Editing a helical minibinder against a clostridial HTH protein

The binder covers a leucine-rich surface on the C-terminal helices of an HTH cro/C1-type domain-containing protein from Clostridia. Charged and polar side chains border this surface, and the binder, 74 residues in three helices, lies across both center and rim.

Target: MNLKFIPERLTLLRTQTGISAKDMSLSLGQKDTFIEEIEQKRLTPCMEDFLSICEFFKITPGEFFDEKNLNPTLLNQLLQKLIPLSGTALEDLLTHLSEVRDSIKKENEGFY

Starting binder: SARRARRRAFRIFRWIKRIAGGNPELDDPIKQIIKALDEVAQNGSEEAREKLIRALRKFKREAKEVLRRKRRRR

Predicted starting complex, target first:
Amino acid sequence: MNLKFIPERLTLLRTQTGISAKDMSLSLGQKDTFIEEIEQKRLTPCMEDFLSICEFFKITPGEFFDEKNLNPTLLNQLLQKLIPLSGTALEDLLTHLSEVRDSIKKENEGFY
Amino acid sequence: SARRARRRAFRIFRWIKRIAGGNPELDDPIKQIIKALDEVAQNGSEEAREKLIRALRKFKREAKEVLRRKRRRR
């Protein structure tokens, strides 16, 4: 993990919400330059501040560092909507998604 | 049962995450799936279920296009 990851990841996650760096700083109860200074690599957040950032995005620290997941907040929203569904609704979803998977495997034969 | 349903929800989630997690152009289709899921949870109507199926088909088409572009090179 390099020093550029946290600033770059923070910018990615913040811009997905549409909030400015200033407004996010104020939402965290920090000076209005707080997020900008992290994003510009002028400040490294302490653990308490980092955990507050994760809470703001409604993600875990593990999800923050999961670089393969480019929008963890959105995917967590999806999961929260799937969990309460009836077994029948989930079966229908799984059937449709299986069709997508099969179509994708056909096009990518020998690639995966 | 509730346990079986929960396992299926996580299976669906992991599958979508694998396709879409590195592909931000799929964020909008996912937002449409979420909206349709909310409507199904609220009333369970045939119209709400049809919206969900349409959102899934849109996700399918766009996911196929994303993966096709990643495979092609010039």
């Amino acid at each position: 993990m390099n020093l550029k990851f946290i600033p770059e990841r923070l910018t990615l996650l913040r811009t997905q919400t549409g909030i400015s760096a200033k407004d996010m700083s104020l939402s965290l109860g920090q000076k209005d330059t707080f997020i900008e200074e992290i994003e510009q690599k002028r400040l490294t957040p302490c653990m308490e501040d980092f955990l507050s950032i994760c809470e703001f995005f409604k993600i875990t620290p593990g999800e923050f560092f999961d670089e393969k997941n480019l929008n963890p907040t959105l995917l967590n929203q999806l999961l929260q909507k799937l969990i309460p569904l009836s077994g029948t609704a989930l079966e229908d979803l799984l059937t449709h998604l299986s069709e997508v998977r099969d179509s994708i495997k056909k096009e990518n034969e020998g690639f995966y | 049962s509730a346990r079986r349903a929960r396992r299926r929800a996580f299976r669906i989630f992991r599958w979508i995450k694998r396709i879409a997690g590195g592909n931000p152009e799929l964020d909008d289709p996912i937002k449409q799936i979420i909206k349709a899921l909310d409507e199904v949870a609220q009333n369970g109507s045939e119209e709400a279920r049809e919206k969900l199926i349409r959102a899934l088909r849109k996700f399918k088409r766009e996911a196929k296009e994303v993966l096709r572009r990643k495979r092609r090179r010039r």

All structures and binding effects here are computed, not measured, and may be mistaken. Each variant is made from the baseline, the best design so far, and compared with it. Edits always refer to binder residues.

What happens when R8V in helix 1 is combined with D27E in helix 2?

Prediction: Modelled affinity falls steeply, and the starting design remains the baseline. In that design, R8 forms a salt bridge with target E91, while D27 hydrogen-bonds to target N71 and rests against L74. Valine cannot make the bridge, and the longer glutamate may misplace the hydrogen bond. The variant has no reliable modelled position, however, so neither explanation can be checked.

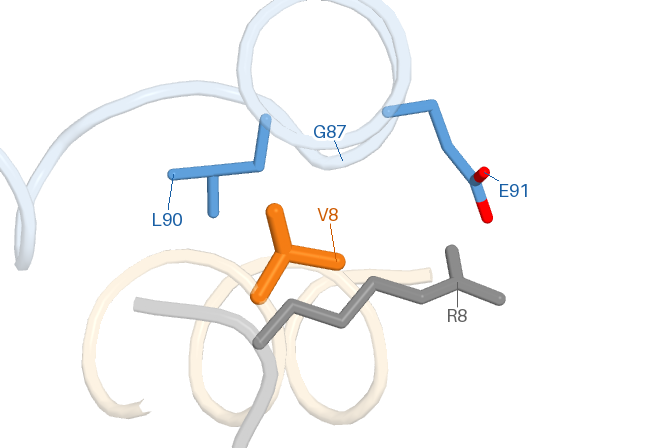
R8V laid onto the baseline pose near target G87, L90 and E91, with the old side chain gray, the new one orange and target residues blue. Each close-up shows one of several predicted models, with close polar atoms joined by dashes; only those that persist from model to model count as bonds in the text.

What does D27V do on its own?

Prediction: Computed affinity is about the same, and the edit is not kept. Valine gives up the hydrogen bond to target N71 but still meets L74, a suitable nonpolar partner. Elsewhere, binder R8 loses its bridge to target E91, and binder F13 reaches target L78. The N71 hydrogen bond appears dispensable here.

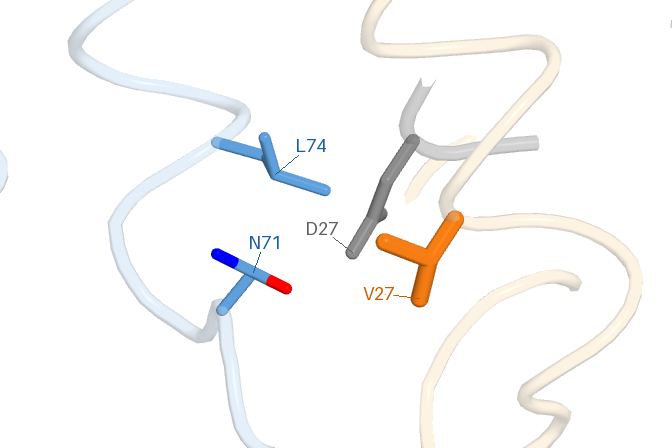
D27V beside target N71 and L74.

How does helix 2 respond to I34W with L37V?

Prediction: There is a large predicted loss, and both edits are dropped. Binder I34 sits among target L74, Q77, L78 and K81, and binder L37 lies against K81, L82 and L85. Tryptophan may crowd the first site while valine underfills the second. With no dependable arrangement of the new complex, these remain inferences, and either edit could be responsible.

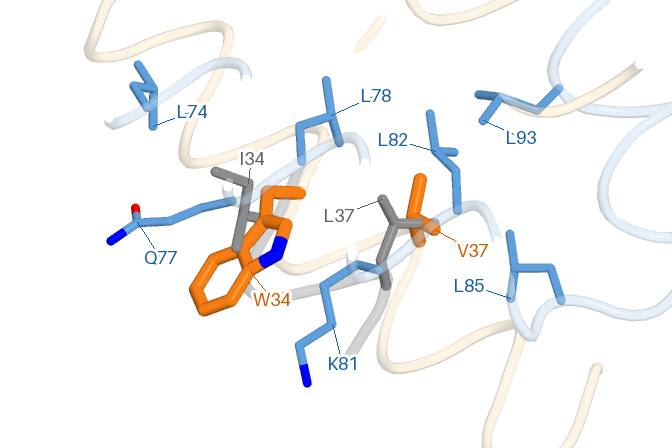
I34W and L37V among target L74, Q77, L78, K81, L82, L85 and L93.

What follows from G21F in helix 1 together with I34E?

Prediction: The modelled interaction gets much weaker, so the baseline stands. Binder G21 makes a backbone hydrogen bond with target L70, which a bulky replacement could disturb. Glutamate at 34 would bring a charge toward target L74 and L78. The complex is again too uncertain to show new contacts. Both replacements of I34 accompany large predicted losses, though neither is tested alone.

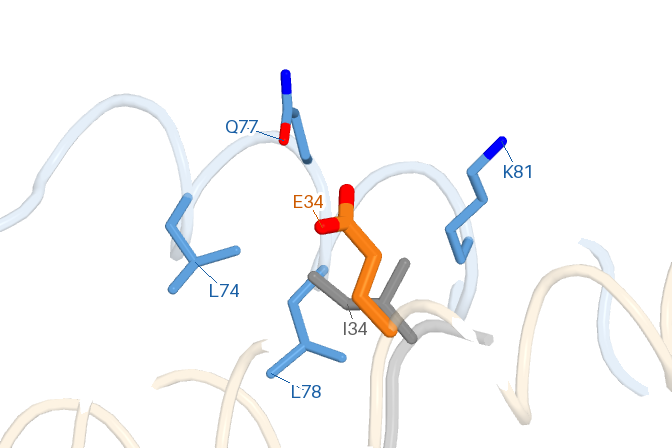
I34E near target L74, Q77, L78 and K81.

Does it matter if I30V shortens a side chain in helix 2?

Prediction: Modelled affinity hardly moves, and I30 stays. Both isoleucine and valine lie against target L74. The smaller residue keeps the branched, nonpolar character that suits a leucine neighbor, which probably explains the tolerance.

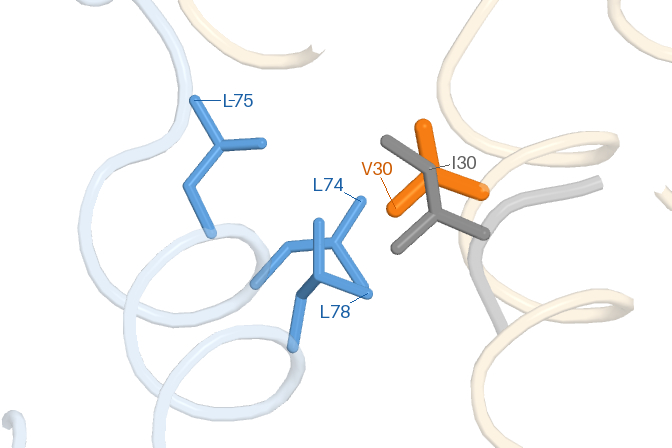
I30V beside target L74, L75 and L78.

What about N23F in a loop, paired with L52V in helix 3?

Prediction: No clear gain or loss is predicted, and neither edit is retained. Binder N23 only grazes target L70, and phenylalanine finds no lasting partner. Valine at 52 preserves the contact with target L93, although binder L56 loses its own. A large hydrophobic group seems to offer little when it does not settle against the target.

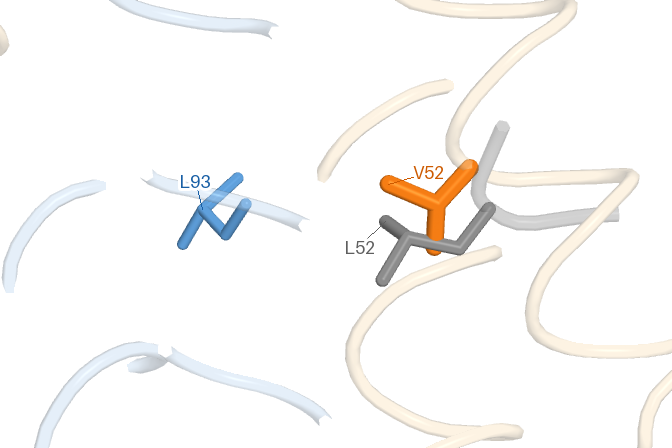
L52V next to target L93.

Near the end of helix 3, what is the effect of R71K?

Prediction: The modelled interaction is essentially as strong as before, leaving the baseline in place. Binder R71 hydrogen-bonds to the backbone of target E107 and leans on N108. Lysine rests against target F111 instead. This end of the interface seems able to trade one contact for another.

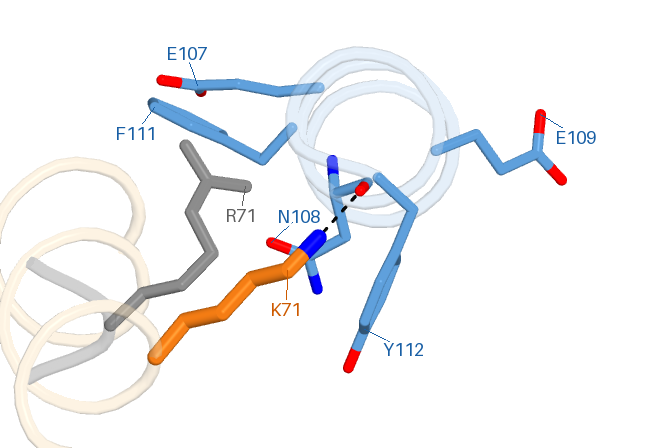
R71K near target E107, N108 and F111.

How do D38F in helix 2 and R49Y in helix 3 fare together?

Prediction: Predicted affinity falls, and the pair is discarded. Binder D38 forms a salt bridge with target K81, and binder R49 forms one with target D92. Phenylalanine still touches K81 but cannot pair with its charge, while tyrosine only brushes target A89 and D92. The rings apparently fail to repay the lost polar interactions, though the cost of each edit is unknown.

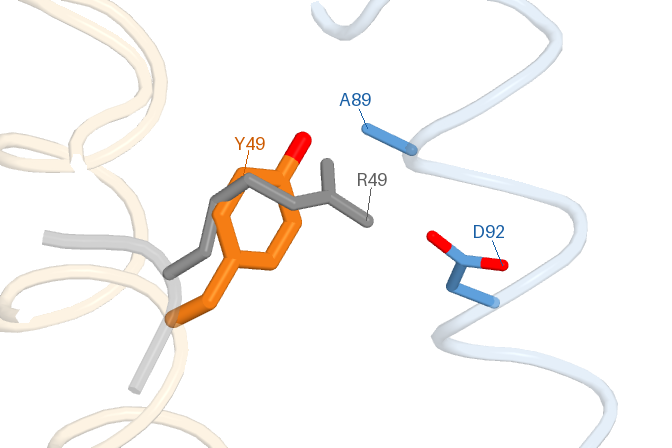
R49Y near target A89 and D92.

What does R68I in helix 3 change?

Prediction: Computed affinity stays about level, so R68 remains. The arginine has only a glancing contact with target E107, and isoleucine has no persistent one. Binder K60 gains a salt bridge to target E99 as binder R71 loses its backbone hydrogen bond to E107. Position 68 appears to contribute little directly.

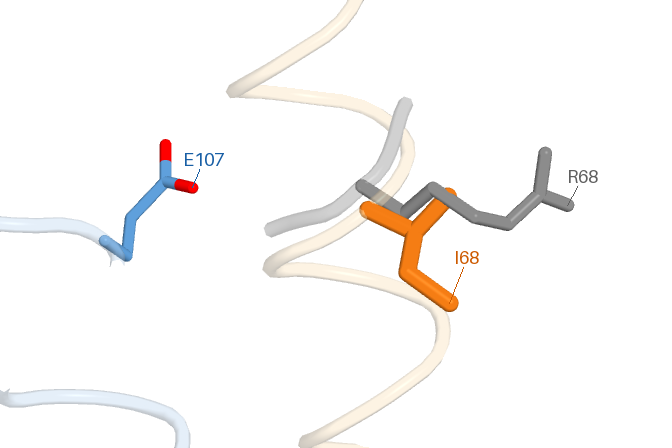
R68I near target E107.

What if D38N removes a charge while keeping the side chain's shape?

Prediction: Modelled binding is nearly unchanged, and the edit is not adopted. Asparagine stays against target K81 and replaces the salt bridge with a hydrogen bond, while binder F10 picks up target I83. A neutral polar partner seems sufficient for K81. The predicted loss with D38F and R49Y is therefore unlikely to come solely from removing the charge at 38.

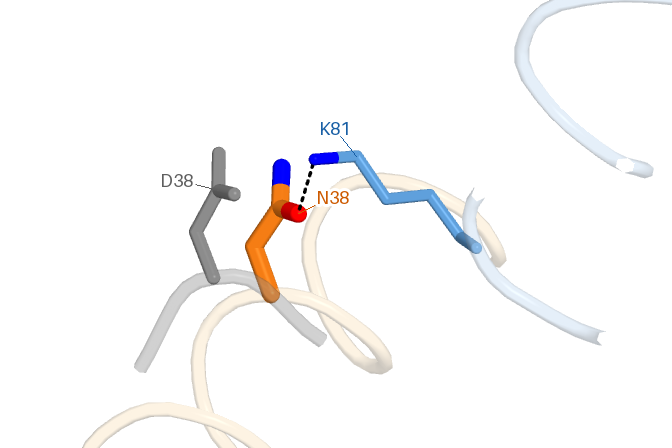
D38N beside target K81.

In helix 1, what comes of R11F?

Prediction: Predicted affinity holds roughly steady, as does the baseline. Binder R11 lies against target L94, which might seem to invite a hydrophobic replacement. Yet phenylalanine loses that contact and only skims target R101. Binder F10 again reaches target I83, without a net benefit.

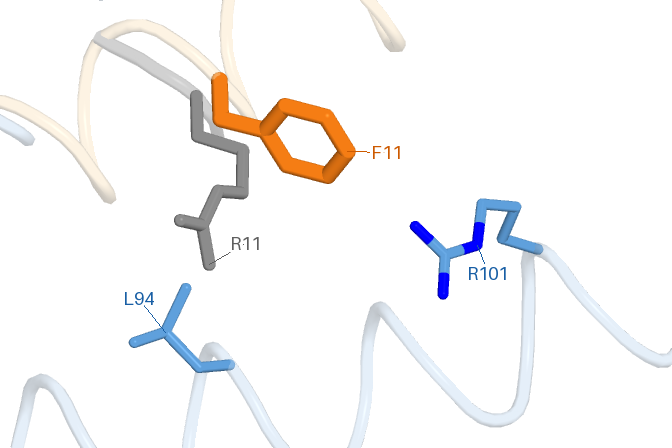
R11F near target L94 and R101.

What is the result of R6S in helix 1 with I53T in helix 3?

Prediction: Predicted affinity rises, and the variant becomes the baseline, with both edits carried forward. Their own contacts do not explain this: position 6 has no regular target partner before or after, and position 53 stays at the fringe of target H96. Elsewhere, binder R8 gains target L90, and binder R18 and I19 gain target I104. Other contacts disappear, including binder I12 with target L97 and binder I34 with target L74. The helices may be seated slightly differently, but neither edit can be credited alone.

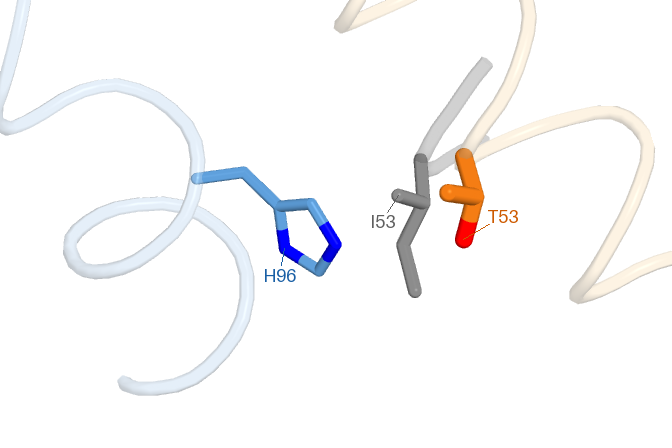
I53T near target H96.

On this baseline, what does K60G do in helix 3?

Prediction: The modelled interaction is about equally strong, and K60 stays. Lysine rests on target V100, which glycine hardly reaches. Binder R18 and I19 lose target I104, while binder A9 gains target I83 and binder K64 hydrogen-bonds to target S103. These shifts may offset one another, suggesting that a long side chain at 60 is optional.

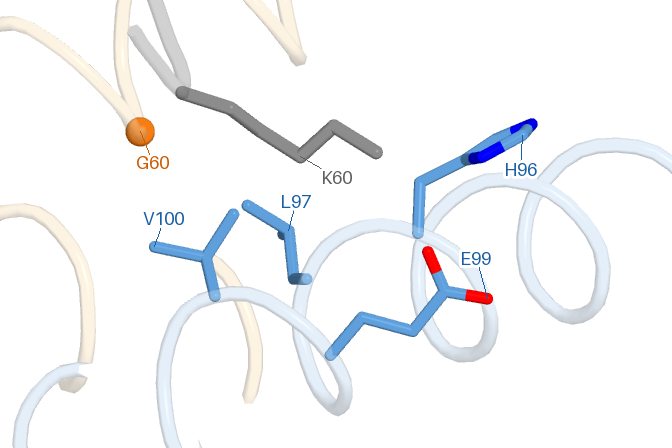
K60G among target H96, L97, E99 and V100.

How does W15E in helix 1 fare alongside N43S in helix 2?

Prediction: Computed affinity shows little difference, and neither edit is carried forward. Binder W15 lies against target R101 and I104, whereas glutamate forms a salt bridge with R101. Position 43 stays clear of the target with either residue. Arginine can accommodate an aromatic face or an opposite charge, so the new bridge plausibly compensates for the missing ring.

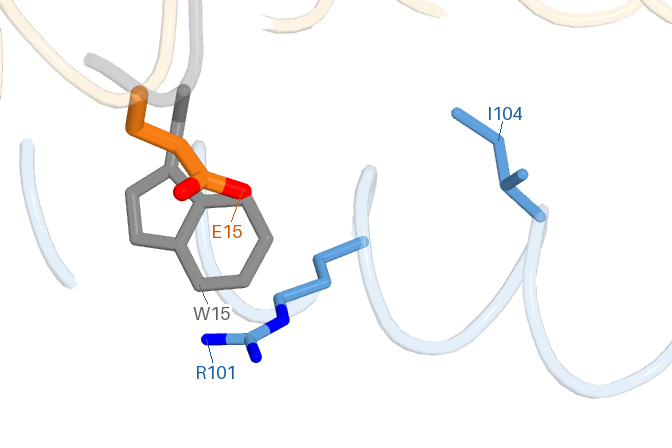
W15E near target R101 and I104.

What happens with A5V in helix 1 and L37D in helix 2?

Prediction: The variant brings a large predicted loss and is set aside. Valine at 5 just reaches target L94, where alanine has no stable contact. Aspartate at 37 gains a salt bridge with target K81 but gives up leucine's contact with L85. Binder R8 and A9 also lose target L90, and binder I12 trades target L82 for L97. A charge in this leucine-rich area is the likelier cause, though the edits are not separated. As with L37V, shortening this side chain accompanies much weaker modelled binding.

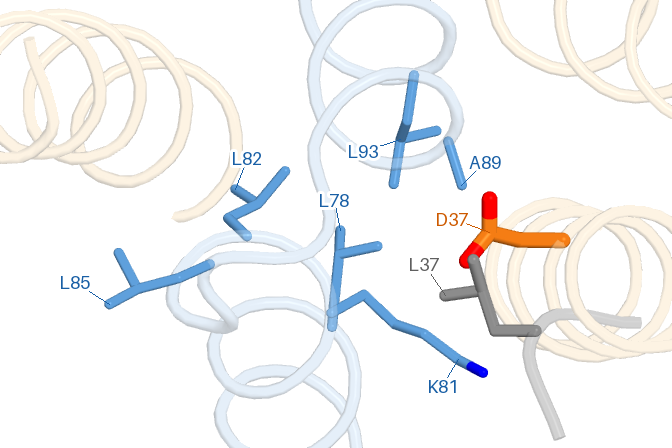
L37D among target L78, K81, L82, L85, A89 and L93.

At the end of helix 1, what does G22I do?

Prediction: The modelled interaction gets stronger, and G22I joins the baseline. Glycine makes a backbone hydrogen bond with target K68, and isoleucine replaces it with close contact against the same residue. Lysine's long hydrocarbon stem can suit a nonpolar neighbor, which may account for the predicted gain. Binder W15 also shifts from target I104 to L94. The benefit belongs to this single edit, though some of it may be indirect.

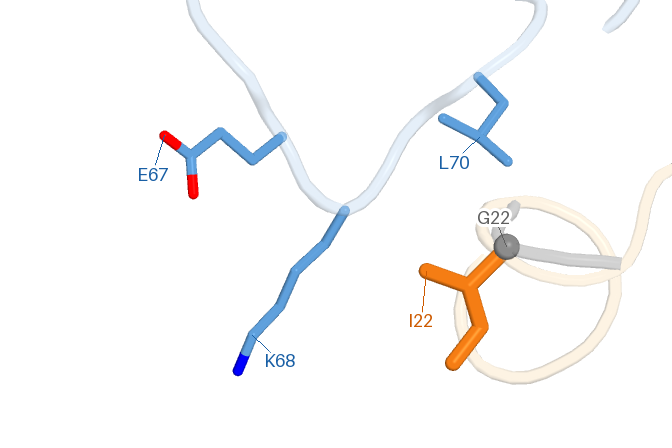
G22I near target E67, K68 and L70.

What follows when R8A in helix 1 accompanies K60R in helix 3?

Prediction: Modelled affinity is much the same, so the baseline is retained. Alanine keeps the contact with target L90 but loses R8's salt bridge to E91 and its hydrogen bond to the G87 backbone. Arginine at 60 stays on target V100 and exchanges a hydrogen bond to the H96 backbone for a salt bridge with E99. The edits may compensate for each other, or both sites may be tolerant. Either way, loss of the E91 bridge alone is a doubtful explanation for the first variant's outcome.

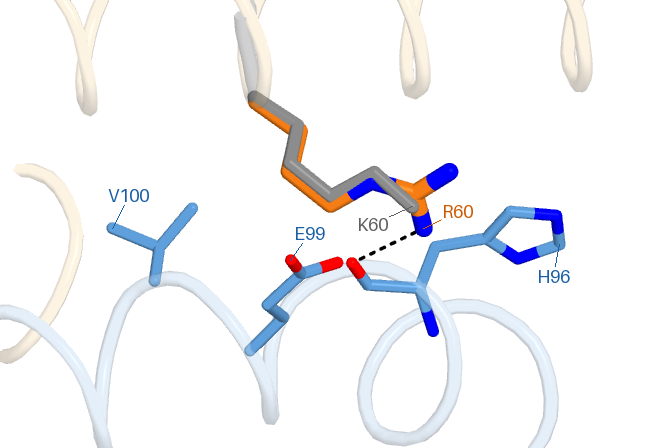
K60R near target H96, E99 and V100.

The best design overall carries R6S, G22I and I53T. Its predicted affinity is higher than that of the starting binder, and its interface is modelled with confidence.

Final binder: SARRASRRAFRIFRWIKRIAGINPELDDPIKQIIKALDEVAQNGSEEAREKLTRALRKFKREAKEVLRRKRRRR

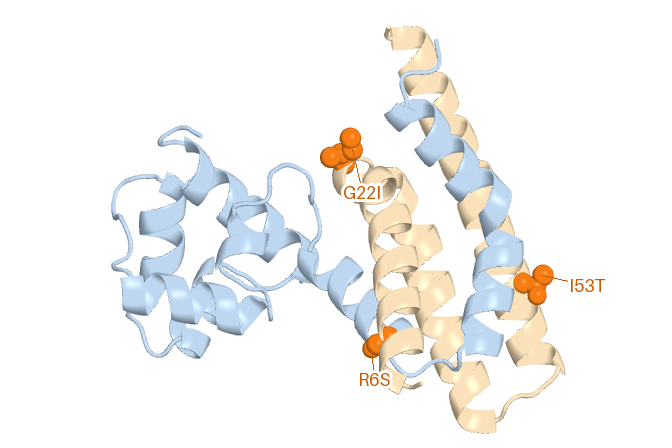
The final complex, with the target pale blue, the binder pale orange and side chains that differ from the start as orange spheres.

The predictions favor a binder that covers the target's leucines with well-fitted nonpolar side chains. Binder I34 and L37, facing target L78, K81 and L85, look best kept as medium-sized aliphatic residues, although the evidence comes from paired edits. Binder A9, F10, I12, F13 and I16 cover target L75, L78, L79, L82, I83, L90 and L94, while binder L56 and F59 meet target L97. These positions are never edited, so their importance is inferred from contacts alone. Position 30 accepts isoleucine or valine.

At the rim, the predictions favor isoleucine at binder position 22 against target K68, and serine at 6 together with threonine at 53. Aspartate or asparagine at 38 suits target K81, and position 15 can meet target R101 with a ring or an acid. Positions 60, 68 and 71 tolerate the changes tried. The models argue against charge or extra bulk at 34, a shorter or charged residue at 37, and aromatic rings at both 38 and 49. They also caution against pairing R8V with D27E, and favor keeping G21, whose only replacement comes with I34E. A new salt bridge appears to be a poor trade when it costs the hydrophobic fit at the center.